# A nanobody against a PC4 domain protein

The surface this nanobody covers is built mainly from two helical stretches and an adjoining loop, where hydrophobic side chains lie close to charged ones. It belongs to a transcriptional coactivator p15 (PC4) C-terminal domain-containing protein from unclassified Elusimicrobiota, and the sequence shown may be just one domain. All structures and outcomes here are computed, so real binding may differ.

Target sequence: MNSTLVDKVVKNKLEEIWVSALRNNLVDIRIYFYFPNQPEPKPTKKGIWISFKHIPKLIQAFEKLIANPEALVDVELKSDKKSQLRTYSAKYDNKNLVHIRQFYLKAGEFAPGRGIAFPLDVLPRMIEALKKAAPLDGKV

Starting nanobody: QVQLQESGGGLVQAGGSLRLSCAASGSIRNAKWVGWYRQAPGKQREFVAISSGDLILYAGSVKGRFTISRDNAKNTVYLQMNSLEPEDTAVYYCNVYLNGRLYWGQGTQVTVSA

In silico complex, binder last:
Amino acid sequence: MNSTLVDKVVKNKLEEIWVSALRNNLVDIRIYFYFPNQPEPKPTKKGIWISFKHIPKLIQAFEKLIANPEALVDVELKSDKKSQLRTYSAKYDNKNLVHIRQFYLKAGEFAPGRGIAFPLDVLPRMIEALKKAAPLDGKV
Amino acid sequence: QVQLQESGGGLVQAGGSLRLSCAASGSIRNAKWVGWYRQAPGKQREFVAISSGDLILYAGSVKGRFTISRDNAKNTVYLQMNSLEPEDTAVYYCNVYLNGRLYWGQGTQVTVSA
Repeated sequence: MNSTLVDKVVKNKLEEIWVSALRNNLVDIRIYFYFPNQPEPKPTKKGIWISFKHIPKLIQAFEKLIANPEALVDVELKSDKKSQLRTYSAKYDNKNLVHIRQFYLKAGEFAPGRGIAFPLDVLPRMIEALKKAAPLDGKV
Repeated sequence: QVQLQESGGGLVQAGGSLRLSCAASGSIRNAKWVGWYRQAPGKQREFVAISSGDLILYAGSVKGRFTISRDNAKNTVYLQMNSLEPEDTAVYYCNVYLNGRLYWGQGTQVTVSA
């Protein structure tokens, strides 16, 4: 599988978020986990593929959030009859989390599916990683 | 709980320089980020610069002209502003993200005359 690792973003002691440019104009954004006695982290199921064409709007949503970090943001990056790709902030246990998440139509309602979440303090590094990825559109 | 106090604002002619300081009432050594924001009359607040570990982000409009720095021993954040333009006129706010919370200063006015 042809891919280019763009950036690694520390999420916490045991997790990183890796941003990779894939063929077919996709960006992979995925949690990698450090297992004991392993020199390299392994990919997890917590991740999402996003078309490069939506990366500028994702960056804009993050820039809006960084400009007013206490506001709640919910931006629909893409939508069709059966699914929505959204980025949004939400509070959990008095902490602000930022999500990038696919939602799917289930029993008449959109329910959360695949995606990632990270604390607000990771946001500056995520913006940088996505800005490094954006110019790679069509170049992997 | 930390309190932030900006200083160094004022009136300056276009092309001039100012250095803003932001003094914190307690340690900022463990802050997840320190930053500067600004709000011009009639506009929404915008980010100017954020320093997070070894990463520094600048708004495109100030890149190459402004430099953020900090001195952890003095609990102070700085913004060096060079080649000032009238469009830089705004109230400038510092902030820190510390212990899961955002703290804001009261702001300092910067006015750039033609």

Residues are numbered sequentially along each chain, with no antibody numbering scheme. One target helix presents I66 and A67, followed by P69 and E70 in a loop. The other presents L120, D121, P124, R125 and E128. Each candidate carries substitutions in the binder and is compared with the baseline, the best design so far.

## CDR1 and CDR2 over the helices

What does W to I at position 33, in CDR1, do to the starting design?

It is predicted to weaken binding, and the baseline stays. Binder W33 spans target P69, L120, D121 and P124, whereas the isoleucine version cannot be placed with confidence. A broad ring probably bridges the loop and helix in a way that a small branched side chain cannot.

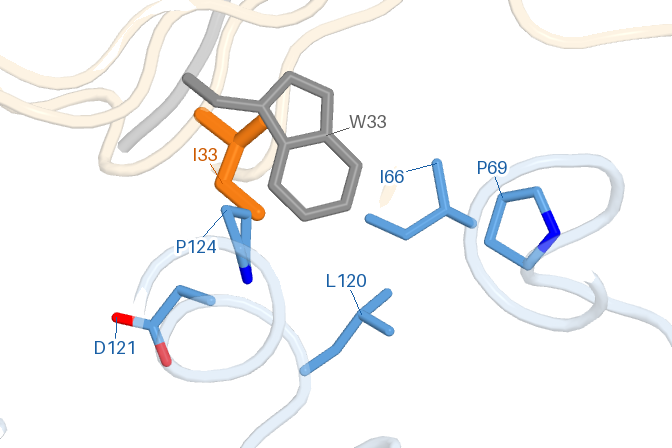
W to I at position 33 near target P69, L120, D121 and P124, with the old side chain gray, the new one orange and target residues blue. Each close-up shows one of several predicted models, with close polar atoms joined by dashes; some don't hold up in repeat predictions, and the text doesn't count them.

How does CDR2 respond to I to T at position 50 together with L to I at position 57?

The result is a large predicted loss, and neither substitution is kept. Binder I50 rests against target I66 and P124, and binder L57 against target P124, I127 and E128. The candidate has no reliable modelled arrangement. A polar threonine may suit this hydrophobic patch badly, but its effect cannot be separated from the altered branching at 57.

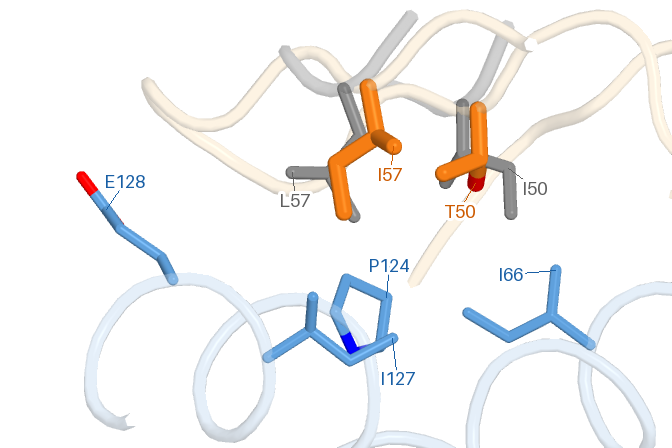
I to T at position 50 and L to I at position 57, with target I66, P124, I127 and E128.

What about L to Y at position 57, paired with L to S at position 102 in CDR3?

This candidate is a much poorer predicted binder and is set aside. Binder L57 meets the helix around target P124, while binder L102 lies against target P69 and E70. With both leucines replaced by hydroxyl-bearing residues, the complex is too uncertain to show new contacts, and either substitution could be responsible.

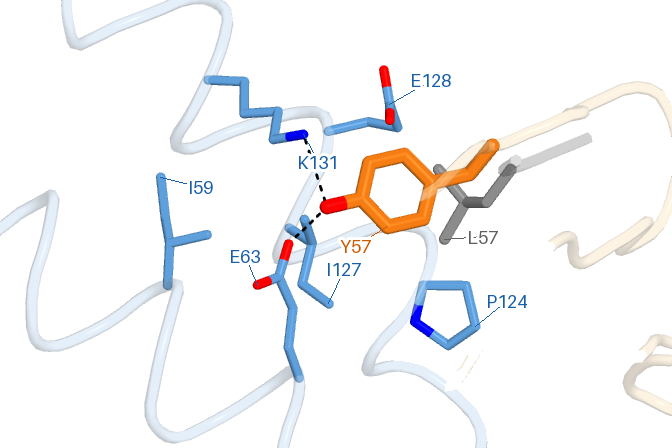
L to Y at position 57, with target E63, P124, I127, E128 and K131.

## The CDR3 edge and the CDR2 flank

What follows from L to V at position 102 alone?

The predicted gain is large, and this candidate becomes the baseline. Valine keeps leucine's contact with target P69 but no longer reaches E70. Elsewhere, binder F47 gains target E63 and binder S52 gains target P124. Binder W33 loses target D121, and binder Y37 loses its packing and backbone hydrogen bond with target I66. The shorter side chain may let the nanobody settle differently, although these trades do not clearly explain so large an effect.

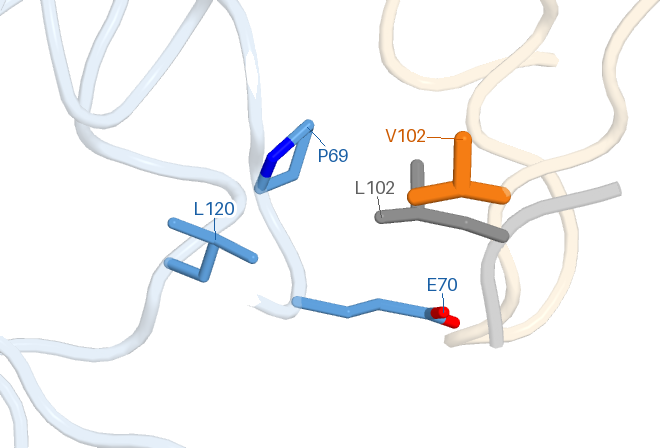
L to V at position 102, with target P69, E70 and L120.

How does L to Y at position 57 fare by itself on this baseline?

It is predicted to weaken binding sharply, so leucine stays. Tyrosine forms hydrogen bonds with target E63 and K131 and still touches I127, but gives up leucine's contacts with P124 and E128. Binder I50 also loses target P124, while binder W33 and Y37 recover their D121 contact and I66 hydrogen bond. Exposed hydrogen bonds compete with water, and here they may not repay the disturbed packing around the proline.

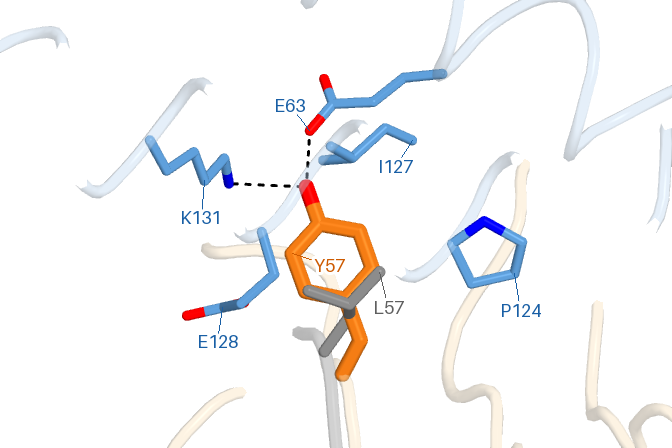
L to Y at position 57, with target E63, P124, I127, E128 and K131.

What happens when I to F at position 50 accompanies D to Q at position 54, both in CDR2?

The predicted effect is strongly negative, and the baseline holds. Binder I50 contacts target I66 and P124, and binder D54 forms a salt bridge with target R125. No dependable structure emerges for the candidate. The ring may crowd the interface, and neutral glutamine cannot supply the charge pairing, but neither explanation is tested alone.

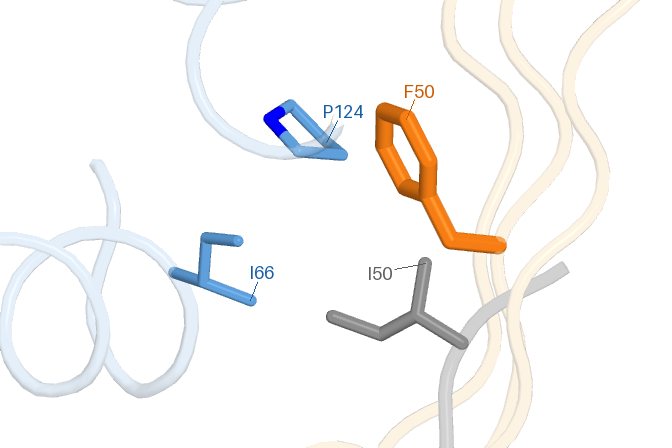
I to F at position 50, with target I66 and P124.

Does N to S at position 99, in CDR3, matter?

Predicted binding is essentially unchanged, and the substitution is not adopted. Neither side chain makes a consistent contact with the target on this baseline, which fits the indifference to exchanging one small polar residue for another.

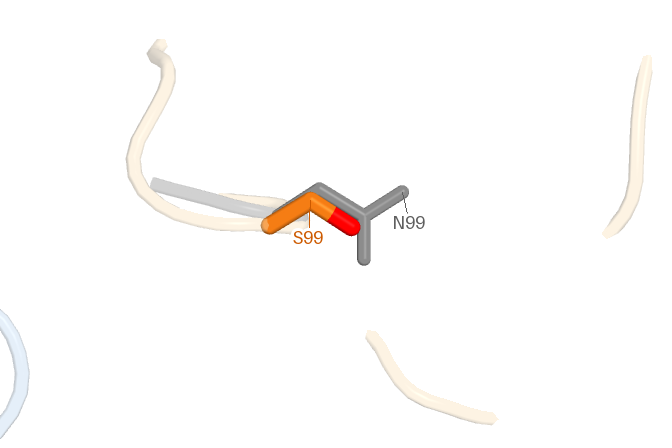
N to S at position 99, with no target residue close enough to be drawn.

What is the effect of S to F at position 52, in CDR2?

A large predicted loss follows, and serine is retained. Binder S52 sits against target P124 and uses its backbone to hydrogen bond with R125. With phenylalanine, the position of the nanobody becomes uncertain. A backbone that approaches the helix so closely probably leaves little room for a ring.

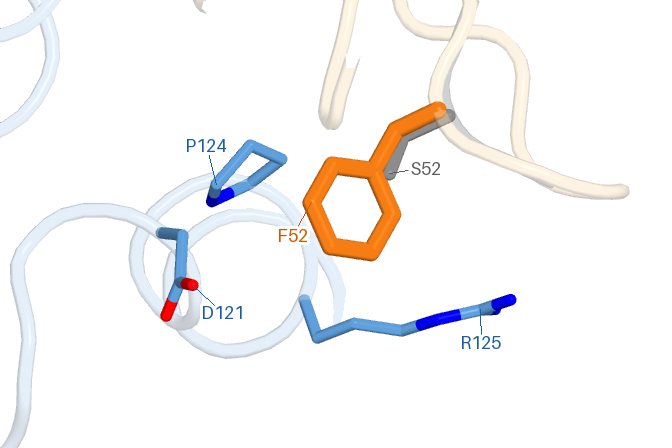
S to F at position 52, with target D121, P124 and R125.

## Around target L120 and D121

How does CDR3 take Y to L at position 97 with V to L at position 102?

The pair is predicted to weaken binding and is dropped. Like tyrosine, binder L97 touches target L120 and D121, and binder L102 adds target E70 to valine's P69 contact. The framework gains contacts around target I66 and P69, but binder F47 loses target E63, binder I50 loses P124, and binder S52 loses its bond to R125. Undoing the favorable valine substitution could account for the loss, so little can be concluded about leucine at 97.

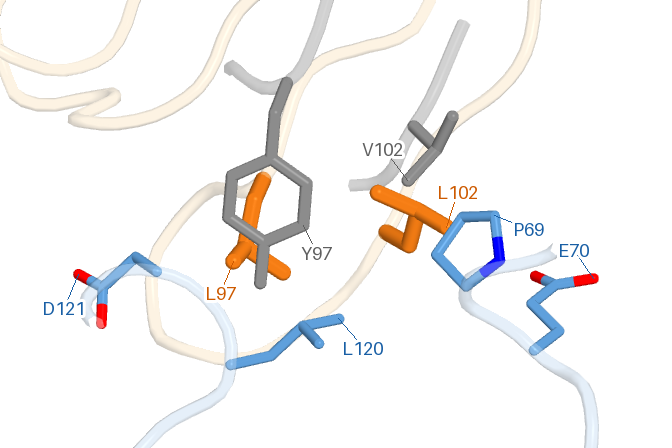
Y to L at position 97 and V to L at position 102, with target P69, E70, L120 and D121.

What does Y to K at position 97 bring?

It makes a far poorer predicted binder, leaving the baseline in place. Binder Y97 lies against target L120 and D121, and the lysine candidate has no trustworthy placement. Although lysine could in principle pair with the aspartate, its charge may be costly to bury beside the leucine.

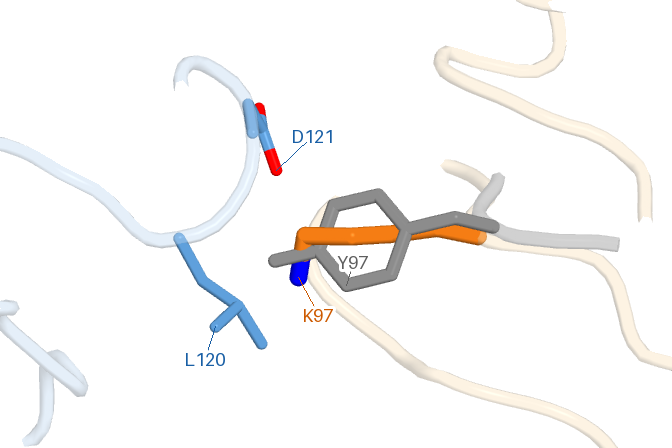
Y to K at position 97, with target L120 and D121.

And Y to N at the same position?

The predicted effect is positive, and N97 joins V102 in the baseline. Asparagine keeps the contact with target D121 but not L120. Binder W33 gains target D121 and L123, and binder K32 reaches target V10. Contacts are lost between binder Y37, F47 and L57 and target A67, E63 and P124, respectively. A compact, neutral side chain may give the tryptophan room to settle against the helix without introducing a charge.

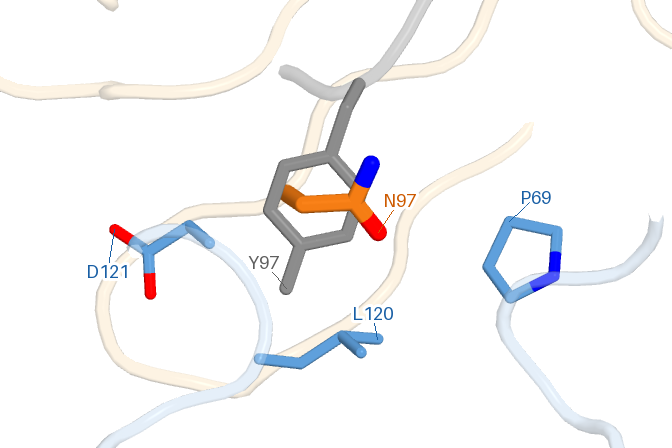
Y to N at position 97, with target P69, L120 and D121.

What comes of L to V at position 55 in CDR2, combined with L to F at position 98 in CDR3?

The outcome is a predicted loss, and neither is carried forward. Binder V55 touches target P124, R125 and E128 just as leucine does, and position 98 only grazes target D121 either way. Binder L57 gains target I66 and binder N97 gains L120. However, the recently gained K32 contact with target V10 and W33 contact with target L123 disappear, as does the bond from binder S52 to target R125. The fit seems to shift, though which substitution shifts it is unresolved.

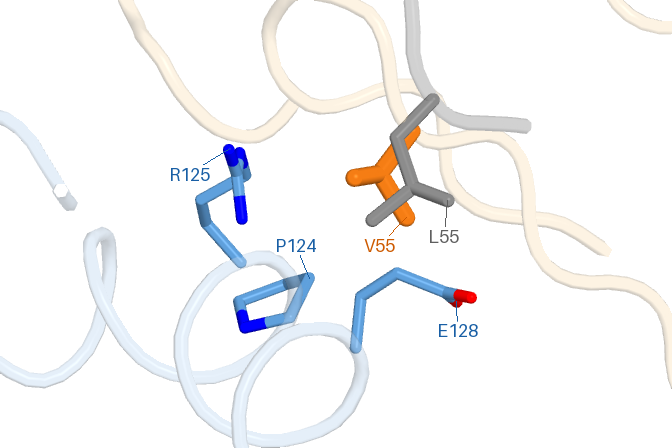
L to V at position 55, with target P124, R125 and E128.

How do L to I at position 98 and N to S at position 99 behave together?

They are predicted to strengthen binding, and both enter the baseline. Position 98 still only brushes target D121. Position 99, which on this baseline hydrogen bonds to D121 through its backbone, keeps that bond. Binder N97 gains target L120, while binder G100 loses a backbone bond to D121 and binder V102 loses a contact with target E70. The contacts offer no clear explanation. Serine alone is neutral on an earlier baseline, but that does not establish isoleucine as the cause here.

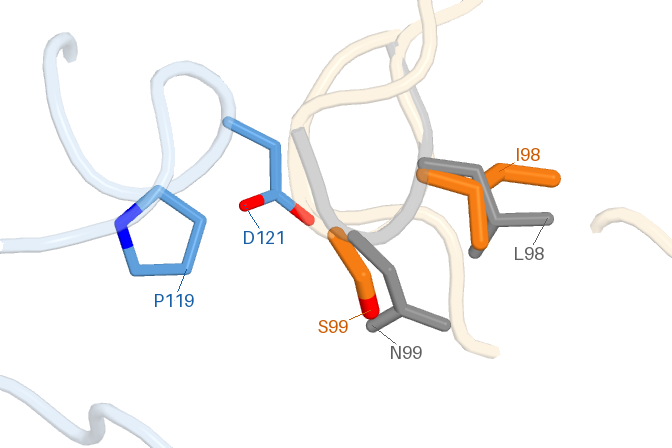
L to I at position 98 and N to S at position 99, with target P119 and D121.

What if I to N at position 98 follows?

The predicted effect is negligible, so I98 remains. Both residues make only glancing contact with target D121. Binder L57 gains target P124 as binder W33 loses target L123. Tolerance of a polar residue suggests that hydrophobic packing at 98 contributes little.

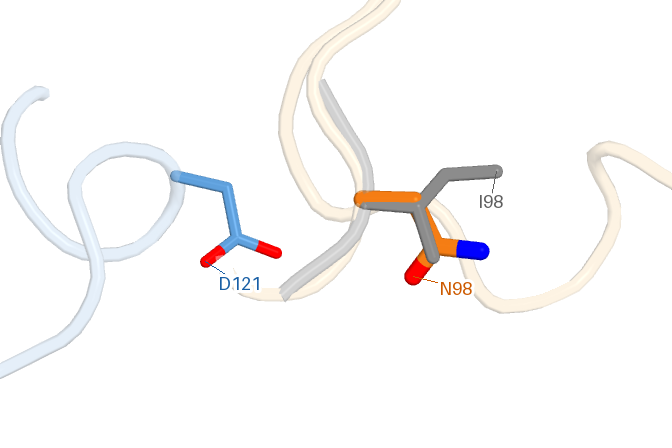
I to N at position 98, with target D121.

## CDR2 beside target P124

What does L to F at position 57 do?

Predicted binding stays about level, and the baseline keeps leucine. By now binder L57 only skims target I66 and P124, whereas phenylalanine rests against both and against I127. The added contact brings no evident benefit. The contrast with tyrosine suggests that the hydroxyl is more troublesome than the ring, although the two are tested on different baselines.

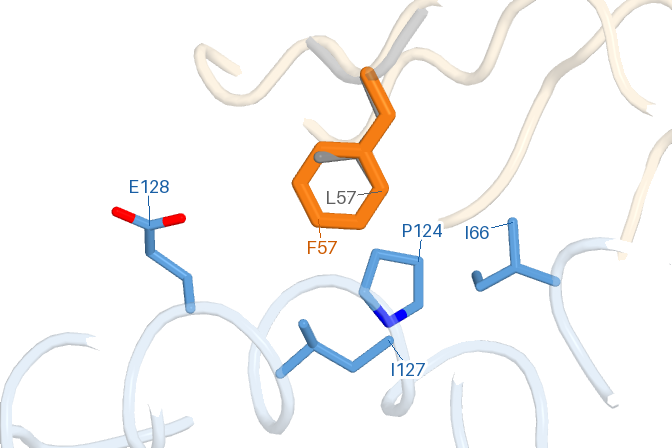
L to F at position 57, with target I66, P124, I127 and E128.

## What this surface asks of a binder

The best design carries L to I at position 98, N to S at position 99, Y to N at position 97 and L to V at position 102. It is a far better predicted binder than the start, and its interface is modelled with confidence.

Final nanobody: QVQLQESGGGLVQAGGSLRLSCAASGSIRNAKWVGWYRQAPGKQREFVAISSGDLILYAGSVKGRFTISRDNAKNTVYLQMNSLEPEDTAVYYCNVNISGRVYWGQGTQVTVSA

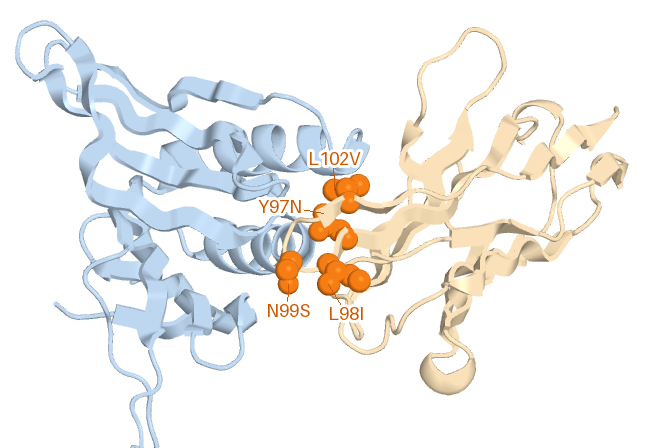
The whole final complex, with the target pale blue, the binder pale orange and side chains that differ from the start as orange spheres.

The predictions favor a broad aromatic residue at binder position 33, where tryptophan covers target I66, P69, L120, D121, L123 and P124. Binder Y37, F47, I50 and W104 surround target I66 and P69, and binder K32 reaches target V10 and D121. In CDR2, the favored design keeps a small S52 against the helix, an acidic D54 opposite target R125, and a hydrophobic L55 across target P124, R125 and E128. Positions 50, 54 and 55 are only changed in pairs, so their individual needs are less certain.

In CDR3, the predictions favor compact, neutral asparagine at 97 and valine over leucine at 102. The backbones of binder S99 and G100 hydrogen bond with target D121 and N96, respectively, and binder R101 bonds to the backbone of target D93 despite the nearby like charge of K95. Position 98 accepts isoleucine or asparagine, and position 57 leucine or phenylalanine.

The substitutions to avoid, as predicted, are isoleucine at 33, a bulky ring at 52, tyrosine at 57 and lysine at 97. On this surface, the modelled gains seem to come from how the loops fit together, and extra contacts from a single side chain are no guarantee of improvement.